Designing a minibinder against a low molecular weight phosphotyrosine protein phosphatase

The target is a low molecular weight phosphotyrosine protein phosphatase from Nymphalidae.

Target sequence: MADTTRKALFVCLGNSCRSPIAEGVFQKTVNKMAQGHLWEIDSAGIADWNVGYPPTNRAKNTMKRHDVPYNNVGRHITQEDFNNFDFIFGMDESNMKDLREMAPDGCKAKIFLLGEFDPEGEIIIRDPYFDNHDRGFEKCYQQVVRCSKGFLEWLEQRSDM

Starting binder sequence: RRPVHLSPERRREIAALVRRLAREEGGEAGEEILQSLARFNRPDFLMRLLRNYAKVSPEAAALLRRVEQ

The predicted pose of the binder on its target:
Amino acid sequence: MADTTRKALFVCLGNSCRSPIAEGVFQKTVNKMAQGHLWEIDSAGIADWNVGYPPTNRAKNTMKRHDVPYNNVGRHITQEDFNNFDFIFGMDESNMKDLREMAPDGCKAKIFLLGEFDPEGEIIIRDPYFDNHDRGFEKCYQQVVRCSKGFLEWLEQRSDM
Amino acid sequence: RRPVHLSPERRREIAALVRRLAREEGGEAGEEILQSLARFNRPDFLMRLLRNYAKVSPEAAALLRRVEQ
């Protein structure tokens, strides 16, 4: 087991809009820091609706506009994830409620609301699925960029995380 | 939140309404909703769509009230 590798899981309801963007952005962020080899990054959905399917076109287009590589497909979160990942991030309060209810007692994972790491204080990353345009996807991207950096800065200040 | 139990008739009624509303909406949002409905027809997903359309469609709101009483 690579004891220097940290594992991060990004979770939203369907794993088709927000969590793919978060996964891709976080990977790009750590790669830019020359730390990509220190991280294993994945995403998953509370619902199993999109298992095996790529993200929605608007999510893919948003990532493409920002040069964020992404090739993963949707998957359902599992009980094993809570002991496999060091960090599990929800996007909104509904995600957090579901994650806390699913988490085994004493599990390895620390479960965070991703938006808590946003220095601009936008703590909820809203589900843009029903928007008639892609502006909500762009906002999600911008929030995730800030949160990725904020989390990594927070983690760096802690000696034994 | 407990799973919503929907009869086959109720599922058909909700699916037909939300499919029509998605077609009327159009755009990428409408197309993605229609693609999702073609892939799966799950009670929890149908209820998510119904609740969303109930915000702007009196017909959807009336159906939601009947389903949830």
């Amino acid at each position: 087991m690579a004891d220097t590798t940290r594992k991060a899981l990004f979770v939203c309801l369907g794993n088709s809009c927000r969590s793919p963007i978060a996964e891709g952005v976080f990977q790009k962020t750590v790669n830019k820091m020359a730390q990509g080899h220190l991280w294993e990054i994945d995403s998953a959905g509370i619902a199993d609706w999109n298992v095996g399917y790529p993200p929605t076109n608007r999510a893919k287009n948003t990532m493409k506009r920002h040069d964020v590589p992404y090739n993963n497909v949707g998957r359902h979160i599992t009980q094993e994830d809570f002991n496999n990942f060091d960090f599990i991030f929800g996007m909104d309060e509904s995600n957090m409620k579901d994650l806390r209810e699913m988490a085994p007692d004493g599990c390895k994972a620390k479960i965070f609301l991703l938006g808590e790491f946003d220095p601009e204080g936008e703590i909820i990353i809203r589900d843009p699925y029903f928007d008639n345009h892609d502006r909500g996807f762009e906002k999600c991207y911008q929030q995730v960029v800030r949160c990725s950096k904020g989390f990594l800065e927070w983690l760096e200040q802690r000696s034994d995380m | 939140r407990r799973p919503v139990h929907l009869s086959p008739e109720r599922r058909r009624e909700i699916a037909a309404l939300v499919r029509r509303l998605a077609r009327e909406e159009g755009g990428e949002a409408g197309e993605e909703i229609l693609q999702s409905l073609a892939r799966f027809n799950r009670p929890d997903f149908l209820m998510r769509l119904l609740r969303n359309y109930a915000k702007v469609s009196p017909e959807a709101a009336a159906l939601l009230r009947r389903v949830e009483q």

All structures and outcomes here are computed predictions, and none has been tested in the laboratory.

Step 1 makes two mutations in the starting binder, E to D at position 28 and R to K at position 42. The variant is predicted to bind more weakly. In the starting design, E28 on helix 2 rests against the target's R58, and R42, in a loop, forms a salt bridge with the target's D48. Both mutations preserve charge while shortening reach. The variant has no reliable modelled pose, however, so we cannot say what happens to either contact or which mutation matters. The starting design remains the running best.

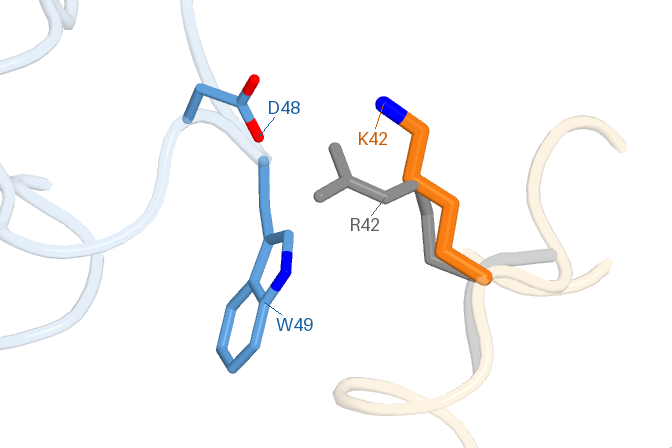
R to K at position 42, with the variant laid onto the earlier pose, showing the old side chain in gray, the new one in orange and the target's D48 and W49 in blue. Dashes in these pictures mark polar contacts in a single prediction; some don't hold up in repeat predictions, and the text doesn't count them.

Step 2 changes R to W at position 48, on helix 3. Predicted affinity is much higher. The arginine lies against the target's L13, W49 and F130 and forms a salt bridge with its D127. Tryptophan gives up the salt bridge, keeps the other three partners and adds the target's Y129. Nearby, the binder's R39 gains a hydrogen bond to the backbone of the target's W49. A leucine and three aromatic residues make a largely nonpolar site, and a broad ring probably fills it better than a flexible, charged chain that is costly to take out of water. This variant becomes the running best.

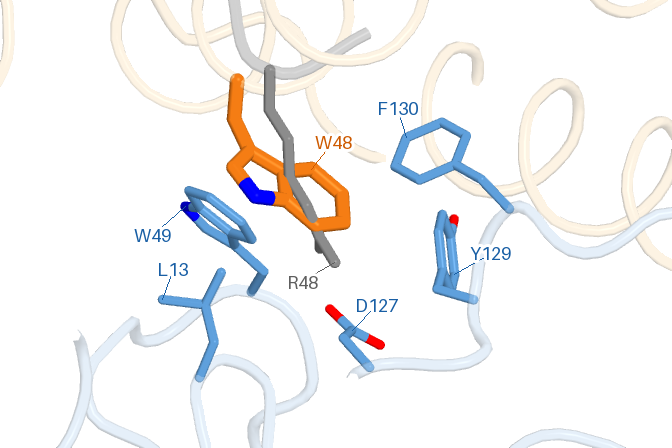
R to W at position 48, with the target's L13, W49, D127, Y129 and F130.

Step 3 combines R to S at position 42 with W to Y at position 48. Predicted affinity is about the same. Serine loses the salt bridge to the target's D48 and only grazes its W49. Tyrosine keeps all four of tryptophan's packing partners and adds a hydrogen bond to the target's D127. The new backbone hydrogen bond from the binder's R39 disappears, but so does a close approach of like charges between the binder's D44 and the target's D48. Tyrosine seems a workable aromatic alternative, although gains and losses could be cancelling. Neither mutation is kept.

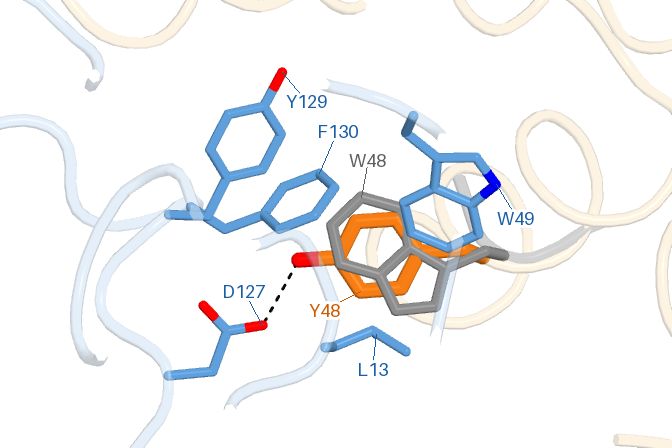
W to Y at position 48, with the target's L13, W49, D127, Y129 and F130.

In step 4, the mutations are E to Q at position 25, on helix 1, and Y to F at position 53, on helix 3. The pair is predicted to strengthen binding. In the running best, E25 only skims the target's F130, D131 and N132. Glutamine packs against N132 and hydrogen bonds both to it and to the backbone of F130. An amide can donate hydrogen bonds where a carboxylate cannot, and it puts no negative charge beside the target's D131. At binder position 53, removing the hydroxyl turns a glancing contact with the target's F130 into ring packing. Either change could account for the gain, and both are carried forward.

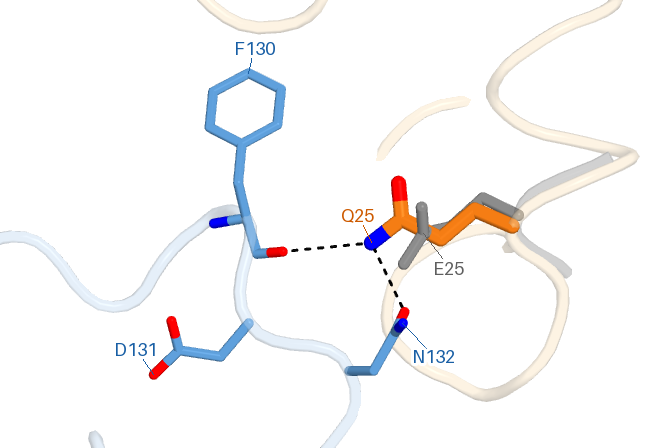
E to Q at position 25, with the target's F130, D131 and N132.

Step 5 replaces E with W at position 28. This design is predicted to bind more weakly. The glutamate lies against the target's R58, close to the like charge of its D134. Tryptophan packs against R58, H133 and D134, and the binder's backbone at positions 28 and 29 gains hydrogen bonds to the target's N132. The binder's A29 also reaches the target's F130. In exchange, the binder's Q25 loses its hydrogen bond and packing with N132, and its E32 loses a hydrogen bond to the backbone of R58. The large ring appears to win contacts by disturbing better ones, and it is not kept.

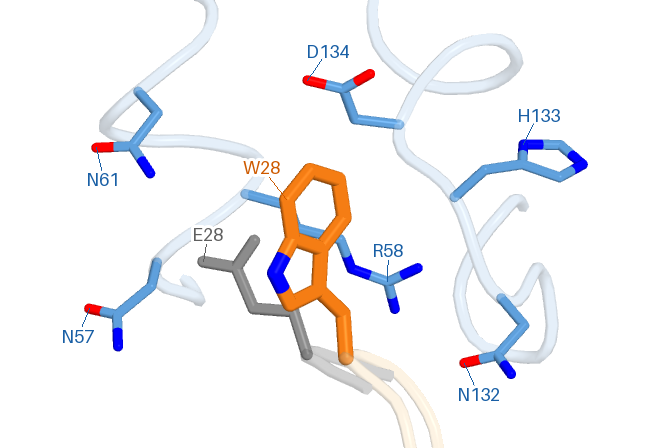
E to W at position 28, with the target's N57, R58, N61, N132, H133 and D134.

Step 6 changes A to Y at position 29, on helix 2. Predicted affinity is much lower. Alanine sits at the edge of contact with the target's R58, D131 and N132. Tyrosine presses against R58, N132 and H133 and hydrogen bonds to the backbone of D134, while the binder's F40 gains contact with the target's D48. The binder's Q25, though, loses its packing against N132 and its hydrogen bond to the backbone of F130. As in step 5, added bulk comes with lost Q25 contacts, which suggests that a small residue lets this part of the binder settle close to the target. Alanine stays.

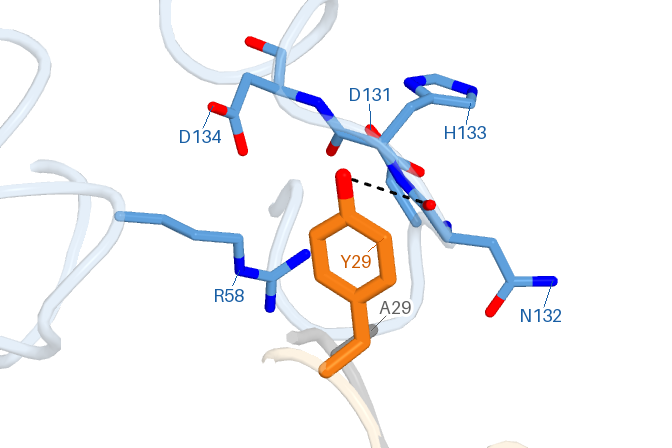
A to Y at position 29, with the target's R58, D131, N132, H133 and D134.

Step 7 mutates F to N at position 40, in the loop between helices 2 and 3. The variant is predicted to bind more tightly. Phenylalanine packs against the target's W49, whereas asparagine hardly reaches it, and the binder's F53 also loses its packing with the target's F130. The contacts therefore do not explain the gain. Asparagine often suits turns and may favor the loop's shape, but that is conjecture. This design becomes the running best.

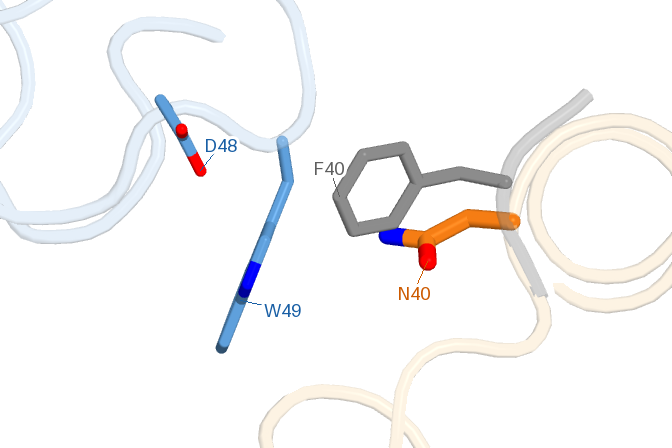
F to N at position 40, with the target's D48 and W49.

Step 8 turns Q to E at position 35, on helix 2, and predicted affinity is essentially unchanged. Neither residue makes lasting contact with the target, so the added negative charge has no evident partner to attract or repel. The running best keeps its glutamine.

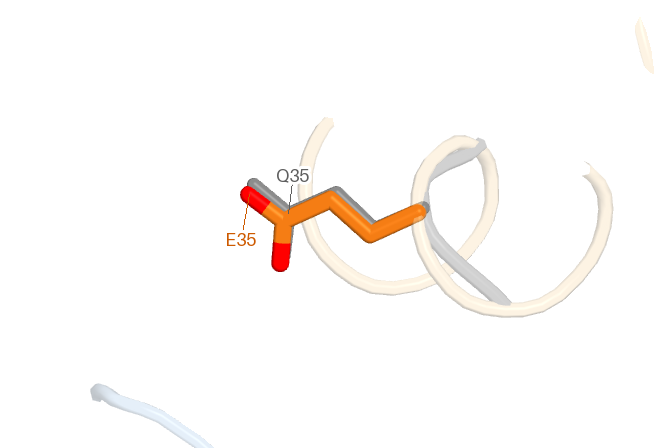
Q to E at position 35, with no target residue near enough to draw.

Step 9 changes V to I at position 18, on helix 1. Binding is predicted to stay about the same. Neither side chain holds a contact with the target, but there are shifts elsewhere. The binder's A29 gains packing with the target's N132, and its F53 with F130, while its Q25 and I33 lose their contacts with F130. The extra carbon may nudge the helices without improving the overall fit, and the mutation is left behind.

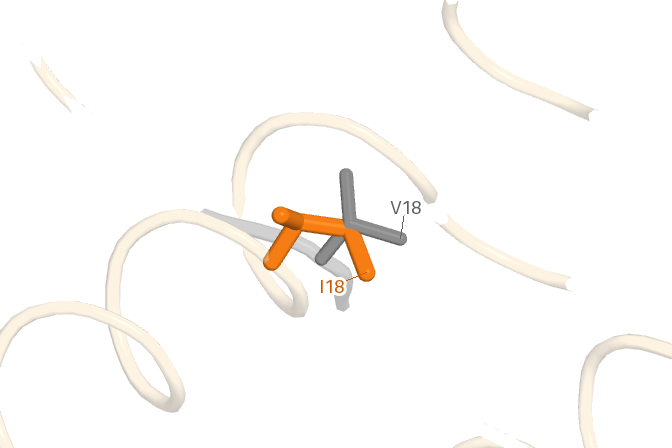
V to I at position 18, with no target residue close by.

Step 10 pairs R to Q at position 10 with E to A at position 28. Predicted affinity shows no clear change. Position 10, on helix 1, stays clear of the interface with either residue. Alanine at 28 still touches the target's R58 and removes the like charge near its D134, and the backbone of the binder's Q25 gains a hydrogen bond to the target's N132. These look favorable but bring no net benefit, so neither mutation is adopted.

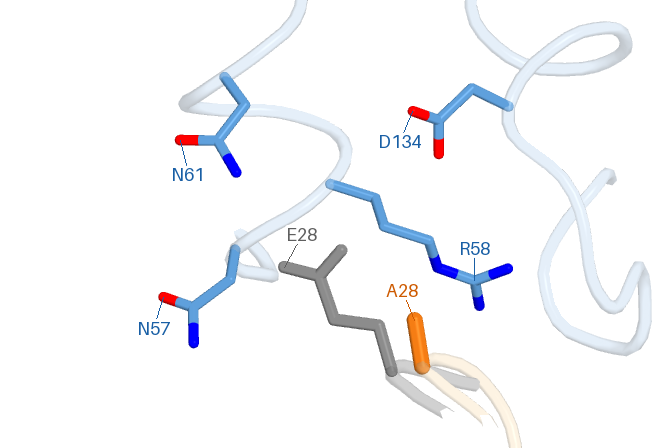
E to A at position 28, with the target's N57, R58, N61 and D134.

In step 11, the mutation is R to A at position 12, on helix 1. The variant is predicted to bind about as tightly as the running best. Arginine has no steady partner on the target, and neither does alanine, which likely explains why so large a truncation is tolerated. R12 is retained.

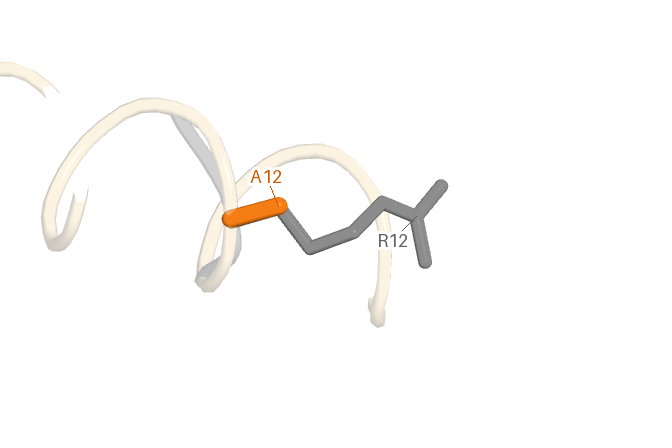
R to A at position 12, with no target residue within drawing range.

Step 12 changes F to W at position 45, on helix 3. The mutation is predicted to weaken binding. Phenylalanine packs against the target's W49. Tryptophan keeps that contact and extends to the target's Y129, and the binder's F53 again meets the target's F130, but the binder's S36 loses its hydrogen bond to Y129. The larger ring may crowd Y129 away from its polar partner. Tryptophan suits position 48, yet one helical turn away there seems to be less room. Phenylalanine stays.

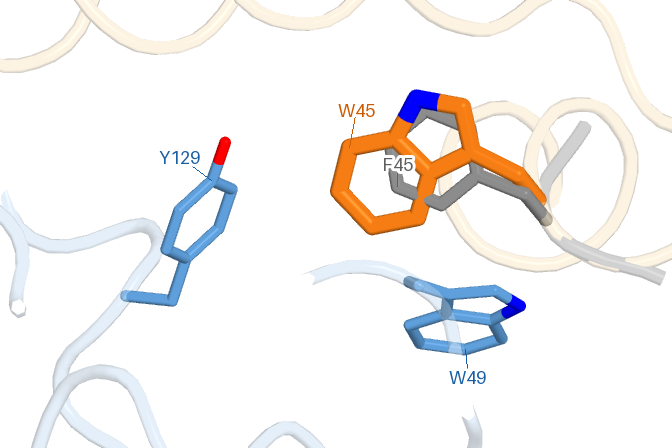
F to W at position 45, with the target's W49 and Y129.

Step 13 makes the mutation E to A at position 28 on its own. Predicted affinity is about level with the running best. As in step 10, alanine keeps the contact with the target's R58 and removes the like charge near its D134. The glutamate's charge thus seems to contribute little overall, perhaps because attraction to R58 and repulsion from D134 offset each other. The running best keeps E28.

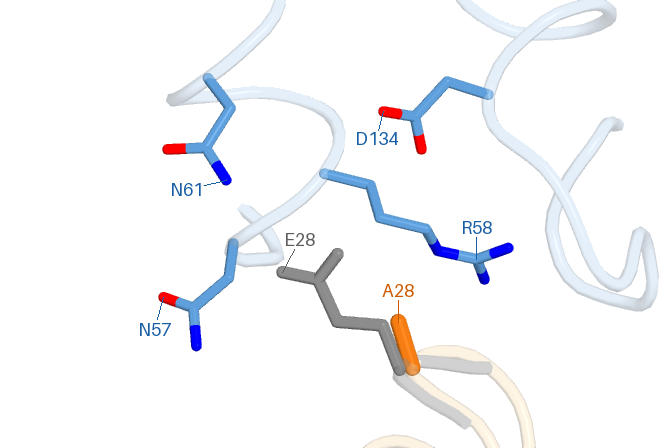
E to A at position 28 as a single mutation, with the target's N57, R58, N61 and D134.

Step 14 introduces R to E at position 1 and L to E at position 49. The design is predicted to bind much more weakly. At the binder's N-terminus, arginine rests against the target's I46, while glutamate leaves it and only brushes the target's K97. On helix 3, the binder's L49 packs against the target's F130. Glutamate keeps that contact and adds a hydrogen bond to the target's Y129, and the binder's A29 and F53 gain packing with N132 and F130, respectively. Burying a carboxylate against aromatic rings could cost far more than these contacts return, but the effect cannot be separated from the change at position 1. Both mutations are dropped.

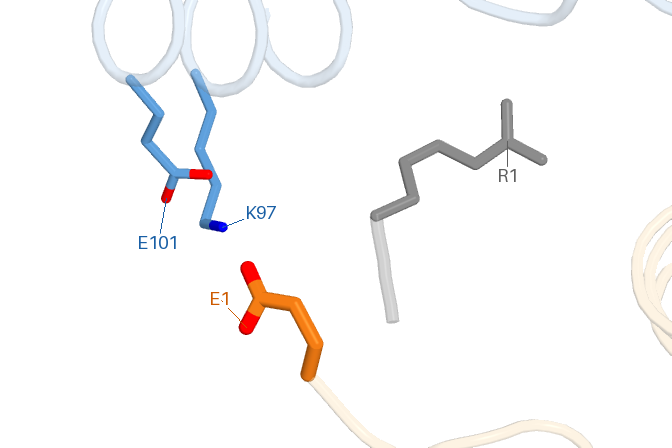
R to E at position 1, with the old binder laid onto the new pose, beside the target's K97 and E101.

Step 15 changes R to Q at position 11, on helix 1, and leaves predicted affinity much as it is. Neither residue engages the target consistently, so this positive charge appears dispensable. The mutation is not carried forward.

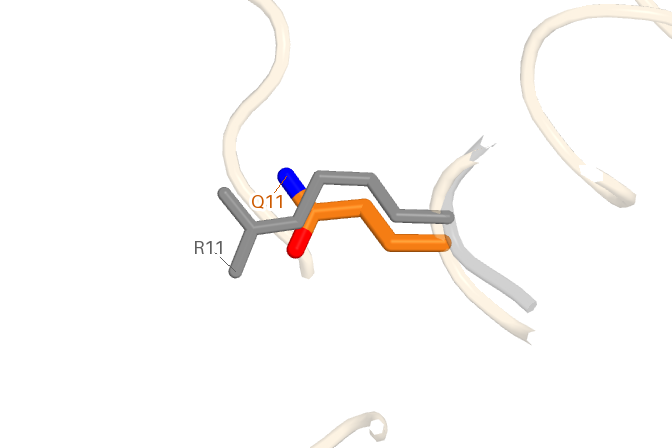
R to Q at position 11, with no target residue near enough to show.

Step 16 replaces N with Q at position 41, in the loop before helix 3. Predicted binding is comparable. Neither amide has a stable contact with the target. The binder's F53 regains its packing with the target's F130, a contact that comes and goes across these variants without tracking the outcome. N41 stays.

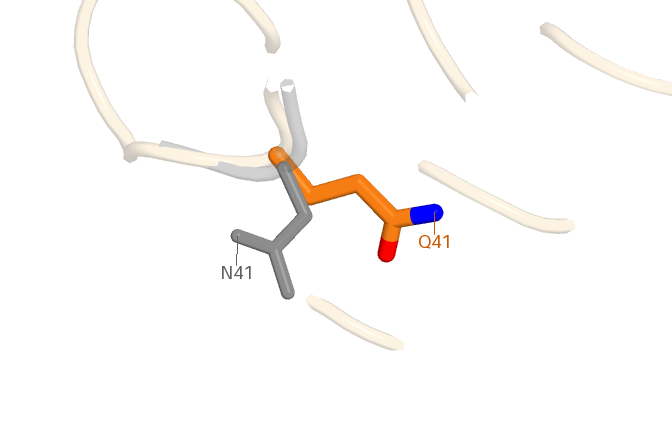
N to Q at position 41, with no target residue in the immediate vicinity.

The overall best is the design from step 7. It carries E to Q at position 25, F to N at position 40, R to W at position 48 and Y to F at position 53. It is predicted to bind much more tightly than the starting design, and its interface is modelled with confidence.

Final binder sequence: RRPVHLSPERRREIAALVRRLAREQGGEAGEEILQSLARNNRPDFLMWLLRNFAKVSPEAAALLRRVEQ

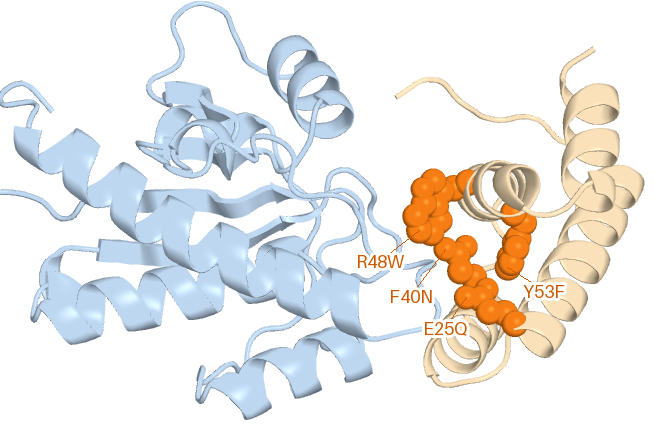
The final complex, with the target in pale blue, the binder in pale orange and the side chains that differ from the start as orange spheres.

The predictions favor, above all, an aromatic residue at binder position 48, set among the target's L13, W49, Y129 and F130. Tryptophan gives the large gain, and tyrosine looks compatible, though it is tried only alongside another mutation. Around it, the binder's F45 covers the target's W49, and its I33, L49 and N52 pack against F130, with I33 also reaching Y129. The models favor phenylalanine over tryptophan at 45 and suggest keeping 49 nonpolar.

Around this center, the favored design uses polar side chains. The binder's Q25 hydrogen bonds to the target's N132 and F130 backbone, and is favored as a pair with the binder's F53. The binder's S36, R39 and D44 hydrogen bond to the target's Y129, N50 and W49, respectively, and its E32 and R42 form salt bridges with the target's R58 and D48. Most of these are not tested individually. Asparagine is favored over phenylalanine at binder position 40, while the mutations tried at 10, 11, 12, 18, 35 and 41 make little predicted difference.

The predictions argue against bulky rings at binder positions 28 and 29, where alanine is tolerated at the first and preferred to tyrosine at the second. They also disfavor D28 together with K42, and E1 together with E49. Above all else to avoid, on this evidence, is a larger side chain that adds contacts at the expense of the hydrogen bonds made by the binder's Q25, E32 or S36.